# Minibinder variants against heat shock protein 15

The target was heat shock protein 15 from Pseudomonadota.

Target sequence: MSEPVRIDKWLWAARFYKTRSIAAHAVSGGKVQLNGDRVKPSRTVRVGDSLEINRNGLSWQIEVLILSARRGPASVAQALYQESEESVRKREAVTEQFRLASASTPRPQGKPDKKSRRQLRSLKW

Starting binder sequence: SEMEKIWRIYEGLKGMDKDEFYDALAEIMRRIIKMGYSEIIDRYLDAIYEALDAGDFERAEEILRELIREVEDQ

Every structure here was modeled, and every verdict on binding was predicted from a computed interface, not measured.

## p.Ser38Ala

The calculation favored p.Ser38Ala over the starting design. Ser38, on binder helix 3, only grazed the target's Leu65 and Ile66, and alanine did the same, while binder Leu45 lost its contact with target Val76. These contacts did not explain the gain, though a methyl group may suit two aliphatic neighbors better than a hydroxyl that prefers to stay hydrated. The mutant became the incumbent.

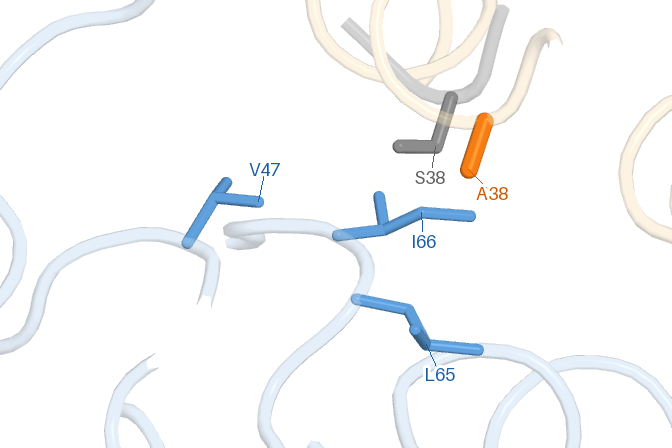
The p.Ser38Ala edit, with the old side chain in gray, the new one in orange, and target Val47, Leu65 and Ile66 in blue. Only one of the repeated predictions is pictured each time, with dashes for its possible hydrogen bonds; the discussion ignores those that don't recur across predictions.

## p.Tyr49Arg

Against the incumbent, p.Tyr49Arg was strongly disfavored. Tyr49, on binder helix 3, had rested against target Arg70, Gly72 and Val76 and hydrogen-bonded to the Gly72 backbone. The mutant could not be placed on the target with confidence, so its contacts were unknown. Trading a broad ring for a positive charge beside target Arg70 plausibly cost packing and added repulsion. The edit was dropped.

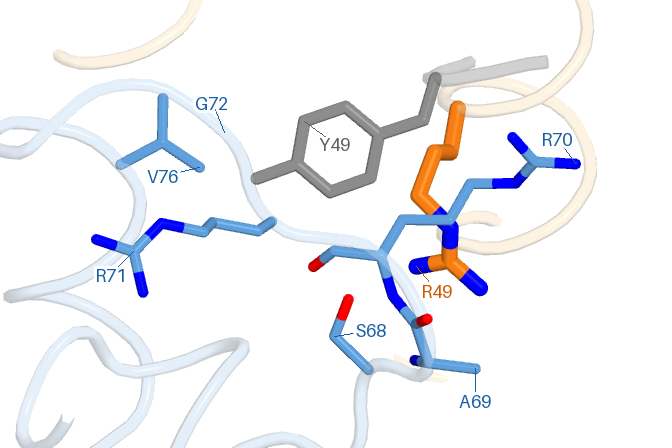
The p.Tyr49Arg mutant laid onto the incumbent's pose, near target Arg70, Gly72 and Val76.

## p.Tyr49Gln

The calculation also strongly disfavored p.Tyr49Gln. No reliable bound arrangement emerged. Because glutamine is neutral, charge repulsion alone could not account for the sensitivity of this binder position. A polar amide was probably a poor substitute for the ring that had covered target Val76 and Arg70. The incumbent kept its tyrosine.

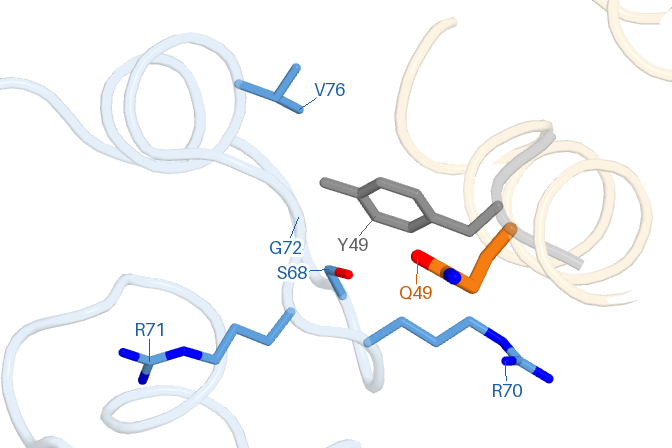
The p.Tyr49Gln mutant overlaid on the incumbent's pose, with target Arg70, Gly72 and Val76.

## p.Ala38Leu

The p.Ala38Leu mutant was disfavored by a wide margin. Binder Ala38 had sat at the edge of contact with target Leu65 and Ile66, and with leucine there the complex became uncertain. Leucine matched those neighbors chemically, so size was the likelier problem: the site seemed to have room for serine or alanine but little more. Ala38 stayed.

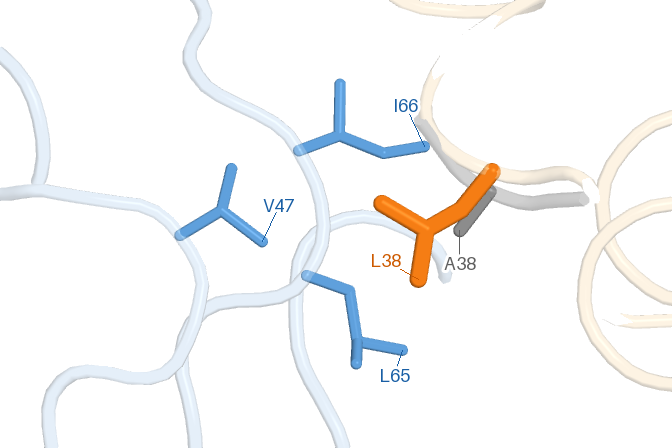
The p.Ala38Leu edit beside target Val47, Leu65 and Ile66.

## p.Ala26Asn + p.Met29Val

Together, p.Ala26Asn + p.Met29Val were heavily disfavored. On binder helix 2, Ala26 had nestled against target Ser75 and Val76, and Met29 had reached target Val76 and Ala79. The mutant had no dependable placement. Asparagine may have crowded a close approach between helices, or the shorter, branched valine may have fallen short of the target, but the two effects could not be separated. Neither edit was kept.

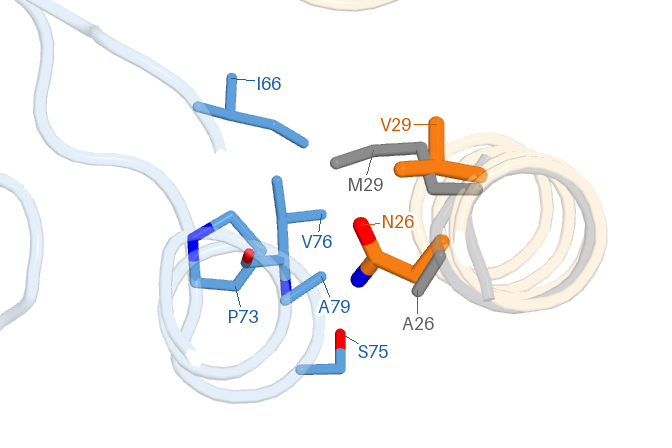
The p.Ala26Asn + p.Met29Val mutant laid onto the incumbent's pose, facing target Ser75, Val76 and Ala79.

## p.Arg30Lys + p.Glu50Tyr

The calculation strongly disfavored p.Arg30Lys + p.Glu50Tyr. Arg30, on binder helix 2, had merely brushed target Ser75, and lysine made no consistent contact. On binder helix 3, Tyr50 lay against target Arg70 as Glu50 had. So small a change in contacts did not explain so large a drop. Removing a negative charge near that arginine may have mattered, although neither edit was tested alone. Both were discarded.

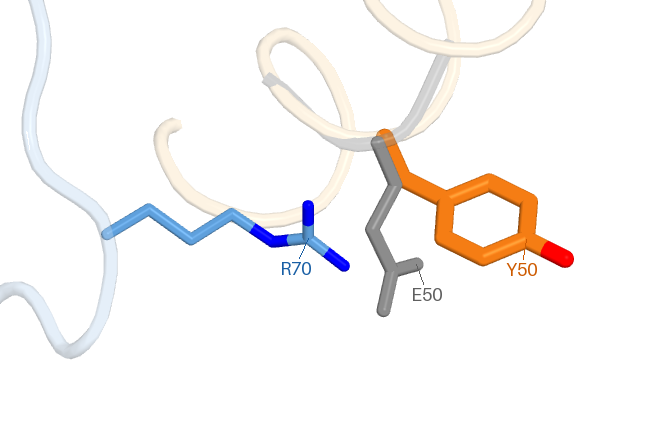
The p.Glu50Tyr edit next to target Arg70.

## p.Tyr49Glu

The p.Tyr49Glu edit was sharply disfavored. An acid might have been expected to pair with target Arg70, yet the model found no convincing complex. Positive, neutral and negative polar replacements had now all fared badly, suggesting that binder Tyr49 mattered for the nonpolar surface it presented to target Arg70, Gly72 and Val76. The incumbent stood.

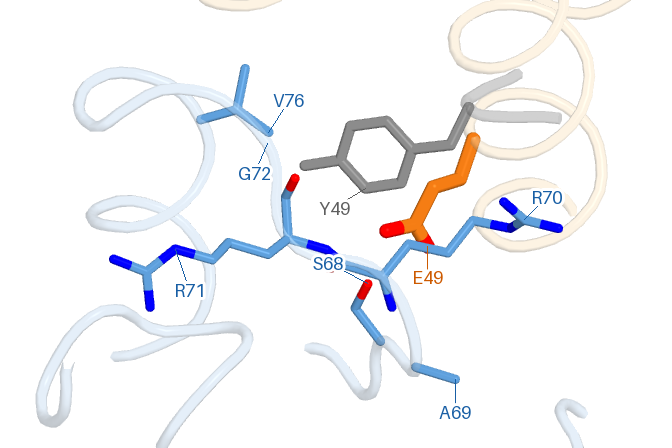
The p.Tyr49Glu mutant superimposed on the incumbent's pose, near target Arg70, Gly72 and Val76.

## p.Ile33Tyr

With p.Ile33Tyr, the design was strongly disfavored. Ile33, on binder helix 2, had spanned target Ile66 and Ala79, whereas tyrosine met target Leu65 instead. Binder Asp23 gained a hydrogen bond to target Ser75 and binder Met29 reached target Ile66, but binder Asp46 lost its hydrogen bond to target Ser68. The ring probably did not fit the space isoleucine had filled, disturbing contacts on both binder helices. Ile33 was retained.

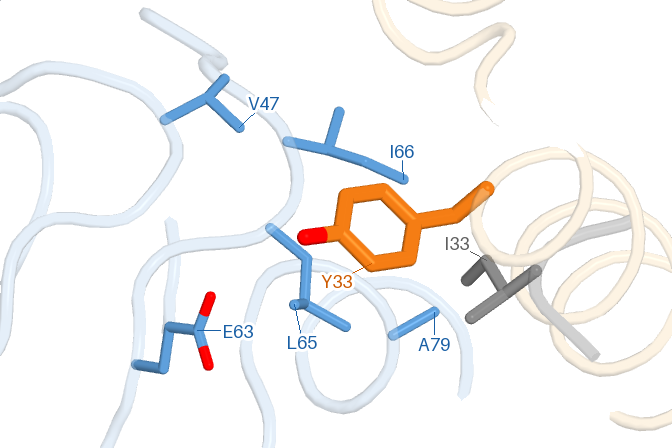
The p.Ile33Tyr edit among target Leu65, Ile66 and Ala79.

## p.Met29Ile + p.Ile41Leu

The pair p.Met29Ile + p.Ile41Leu was heavily disfavored by the calculation. Binder Met29 had touched target Val76 and Ala79, while Ile41, on binder helix 3, had leaned on target Ile66. Both replacements were hydrophobic and similar in size to the originals, yet the mutant's position on the target was unresolved. Side-chain shape therefore seemed to matter at one or both sites. The incumbent was unchanged.

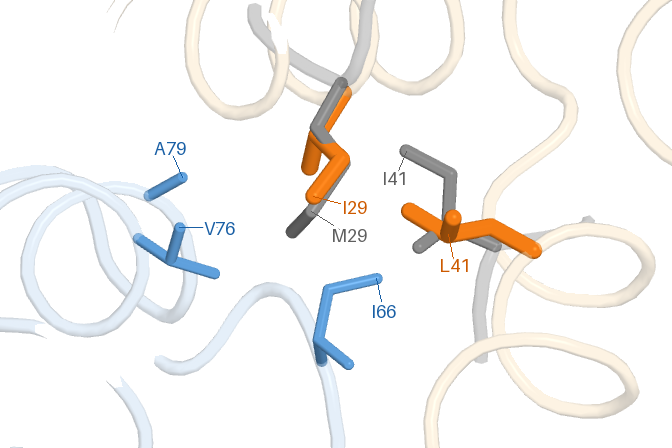
The p.Met29Ile + p.Ile41Leu edits opposite target Ile66, Val76 and Ala79.

## p.Asp53Gln

The calculation disfavored p.Asp53Gln. Asp53, on binder helix 3, had formed a salt bridge with target Arg70, whereas glutamine only skimmed target Arg70 and Arg71. Binder Asp42 gained packing against target Leu67, and binder Ile33 lost touch with target Ala79. The missing charge pair was the simplest explanation, since a neutral amide cannot offset the positive charge of neighboring arginines. Asp53 remained.

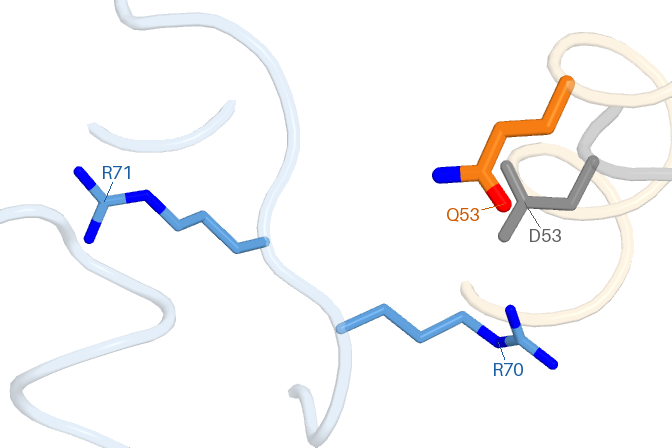
The p.Asp53Gln edit beside target Arg70 and Arg71.

## p.Leu25Tyr

By a large margin, p.Leu25Tyr was disfavored. Leu25, on binder helix 2, had been one of several side chains gathered around target Val76. The mutant gave no trustworthy bound structure. A longer, rigid ring may have crowded this cluster or upset the packing of the binder's own helices. The edit was not carried forward.

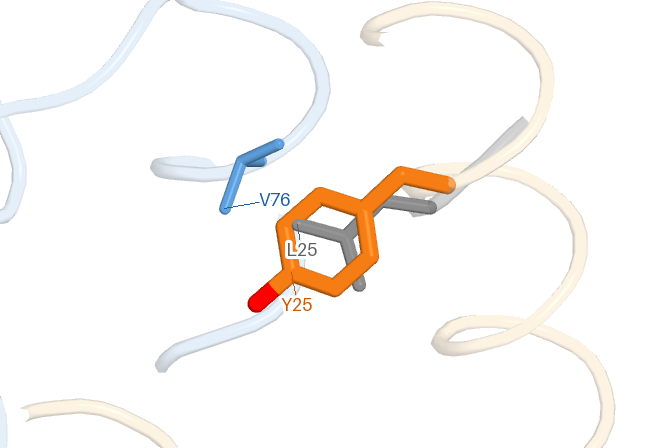
The p.Leu25Tyr mutant laid onto the incumbent's pose, with target Val76.

## p.Asp42Glu

The p.Asp42Glu mutant was favored by the calculation. Asp42, on binder helix 3, had hydrogen-bonded to target Ser2 and to the backbone of target Leu67. Glutamate preserved those bonds and added packing against target Ser2, Ile66 and Leu67, while binder Ala38 settled onto target Ile66. The extra methylene apparently let the side chain lie along the target loop without giving up its polar partners. This mutant, carrying Ala38 and Glu42, became the incumbent.

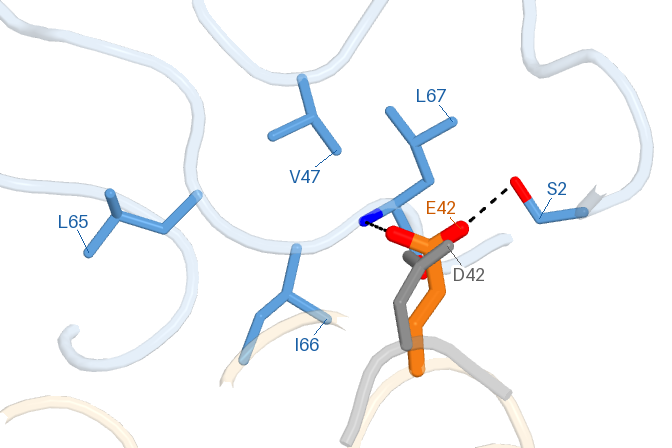
The p.Asp42Glu edit with target Ser2, Ile66 and Leu67.

## p.Met29Trp

The calculation strongly disfavored p.Met29Trp. In the incumbent, binder Met29 lay against target Val76, but tryptophan contacted target Ala79 instead. Binder Ala26, Ile33 and Ala38 lost their packing against target Val76, Ala79 and Ile66, respectively. New contacts from binder Asp23, Ile33 and Leu45 to target Ser75, Leu65 and Ser68 evidently did not compensate. The bulky indole may have wedged apart surfaces that had fitted closely. Met29 was kept.

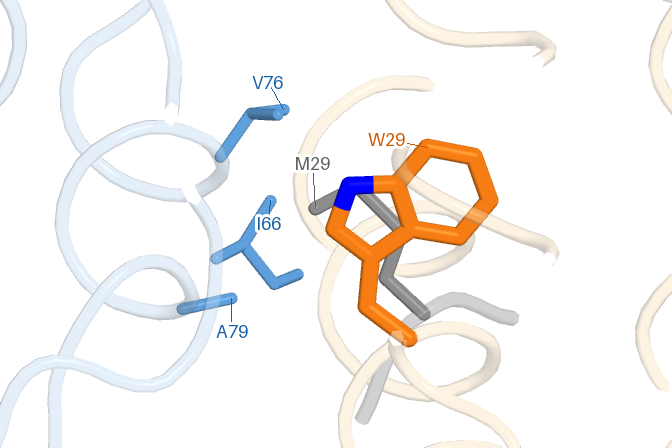
The p.Met29Trp edit facing target Ile66, Val76 and Ala79.

## p.Tyr49Glu + p.Asp53Tyr

The combination p.Tyr49Glu + p.Asp53Tyr was heavily disfavored. It removed both the binder ring that had covered target Arg70, Gly72 and Val76 and the aspartate that had paired with Arg70, and no credible complex was obtained. Since p.Tyr49Glu had already fared badly alone, it may have sufficed for the drop, and a tyrosine one helical turn away did not rescue it. Both edits were set aside.

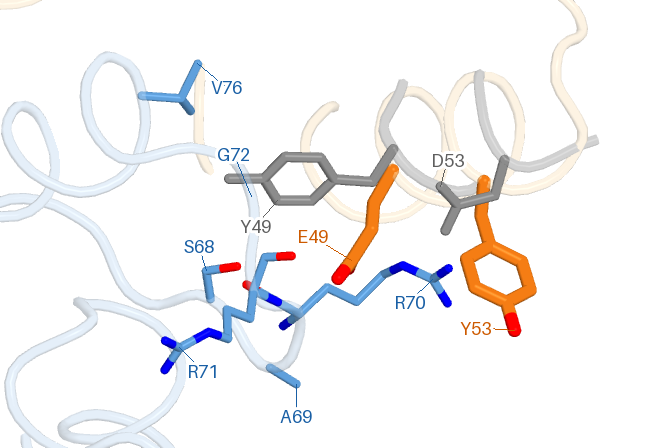
The p.Tyr49Glu + p.Asp53Tyr mutant overlaid on the incumbent's pose, near target Arg70, Arg71, Gly72 and Val76.

## p.Glu42Met + p.Tyr49Met

The calculation favored p.Glu42Met + p.Tyr49Met. Binder Met42 gave up glutamate's hydrogen bonds to target Ser2 and the Leu67 backbone, but stayed against target Ile66 and Leu67 and newly reached target Val47. Binder Met49 held on to target Arg70 while losing tyrosine's contacts with target Gly72 and Val76. Binder Asp46 also gained packing against target Ser68.

Covering more hydrophobic surface from binder position 42 may have outweighed the lost hydrogen bonds, and methionine at 49 may have supplied the nonpolar surface that the polar replacements lacked. Neither edit was isolated, so the credit belonged to the pair. Both entered the new incumbent.

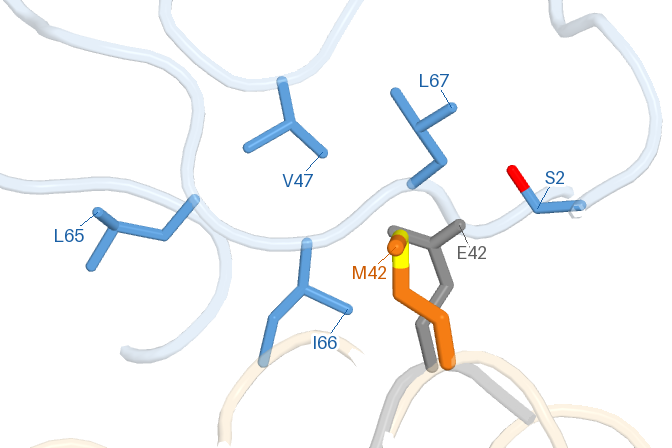
The p.Glu42Met edit among target Ser2, Val47, Ile66 and Leu67.

## p.Asp23His

The calculation was essentially indifferent to p.Asp23His. Asp23, on binder helix 2, had made only glancing contact with target Ser75, and histidine found no lasting partner. The position appeared to lie at the rim of the interface, where this change in charge and shape mattered little. The incumbent kept Asp23.

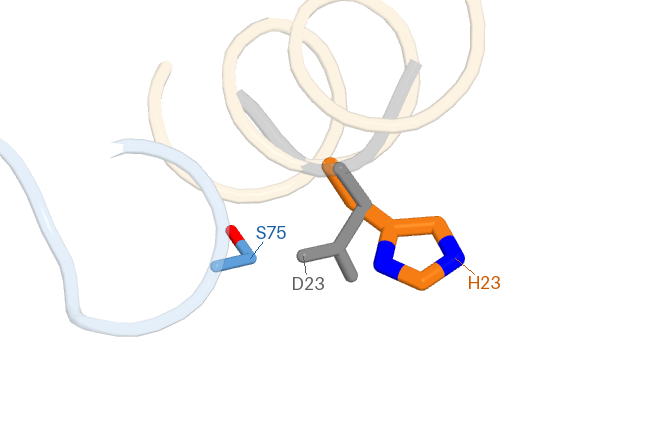
The p.Asp23His edit near target Ser75.

## p.Met49Gln

The p.Met49Gln mutant was strongly disfavored. Where binder Met49 had pressed against target Arg70, glutamine only brushed target Ser68, Arg70, Gly72 and Val76. The binder shifted, its Ala26 and Ala38 parting from target Val76 and Ile66, and its Asp46 losing the hydrogen bond to target Ser68. Glutamine is close to methionine in length, so polarity was the likely cause, consistent with its earlier result in place of tyrosine. Met49 stayed.

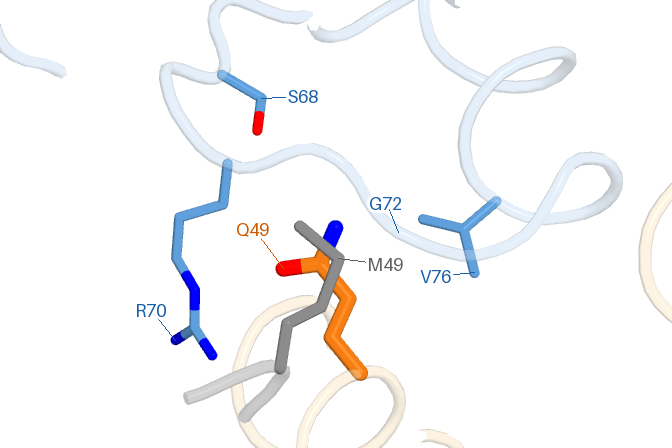
The p.Met49Gln edit with target Ser68, Arg70, Gly72 and Val76.

## p.Ser38Ala + p.Asp42Met + p.Tyr49Met

The best design overall differed from the start by p.Ser38Ala + p.Asp42Met + p.Tyr49Met, all on binder helix 3. The calculation strongly favored it over the starting design, and its interface was predicted with confidence.

Final binder sequence: SEMEKIWRIYEGLKGMDKDEFYDALAEIMRRIIKMGYAEIIMRYLDAIMEALDAGDFERAEEILRELIREVEDQ

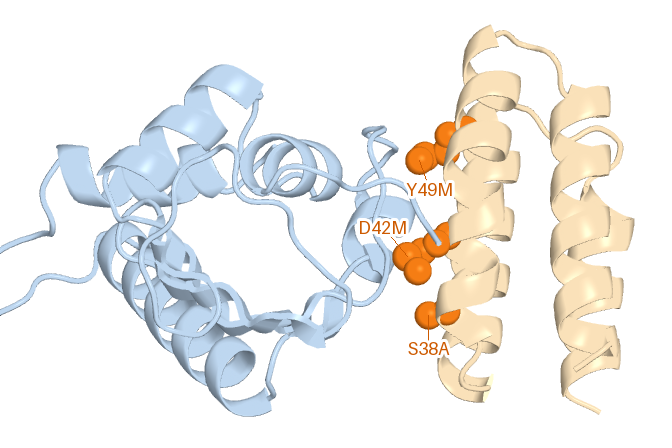
The whole final complex, with the target in pale blue, the binder in pale orange, and the side chains that differ from the start as orange spheres.

## What the predictions favored

Against the target helix bearing Ser75, Val76 and Ala79, the predictions favored a closely fitted, largely nonpolar face on binder helix 2. Binder Tyr22, Ala26 and Met29 surrounded target Val76, joined by Leu45 from helix 3, while binder Ile33 bridged target Ile66 and Ala79. Tyr22 and Leu45 were never varied, so the evidence for them came from contacts alone.

Along the target's hydrophobic loop residues Val47, Ile66 and Leu67, the preferred binder had a small alanine at 38, isoleucine at 41 and a long, flexible side chain at 42. There, glutamate was favored over aspartate, and methionine was favored in turn when paired with Met49. Around target Arg70, the predictions favored nonpolar surface at binder position 49, from tyrosine or methionine, and a negative charge at 53. Binder Glu50 also lay against that arginine, and the unvaried binder Asp46 hydrogen-bonded to target Ser68 and the Ala69 backbone.

The predictions argued against large aromatics at binder positions 25, 29 and 33, leucine at 38, arginine, glutamine or glutamate at 49, and loss of the salt bridge from 53. The replacements at 26, 30, 41 and 50, like valine and isoleucine at 29, were tested and disfavored only in pairs, so their individual costs remained unknown.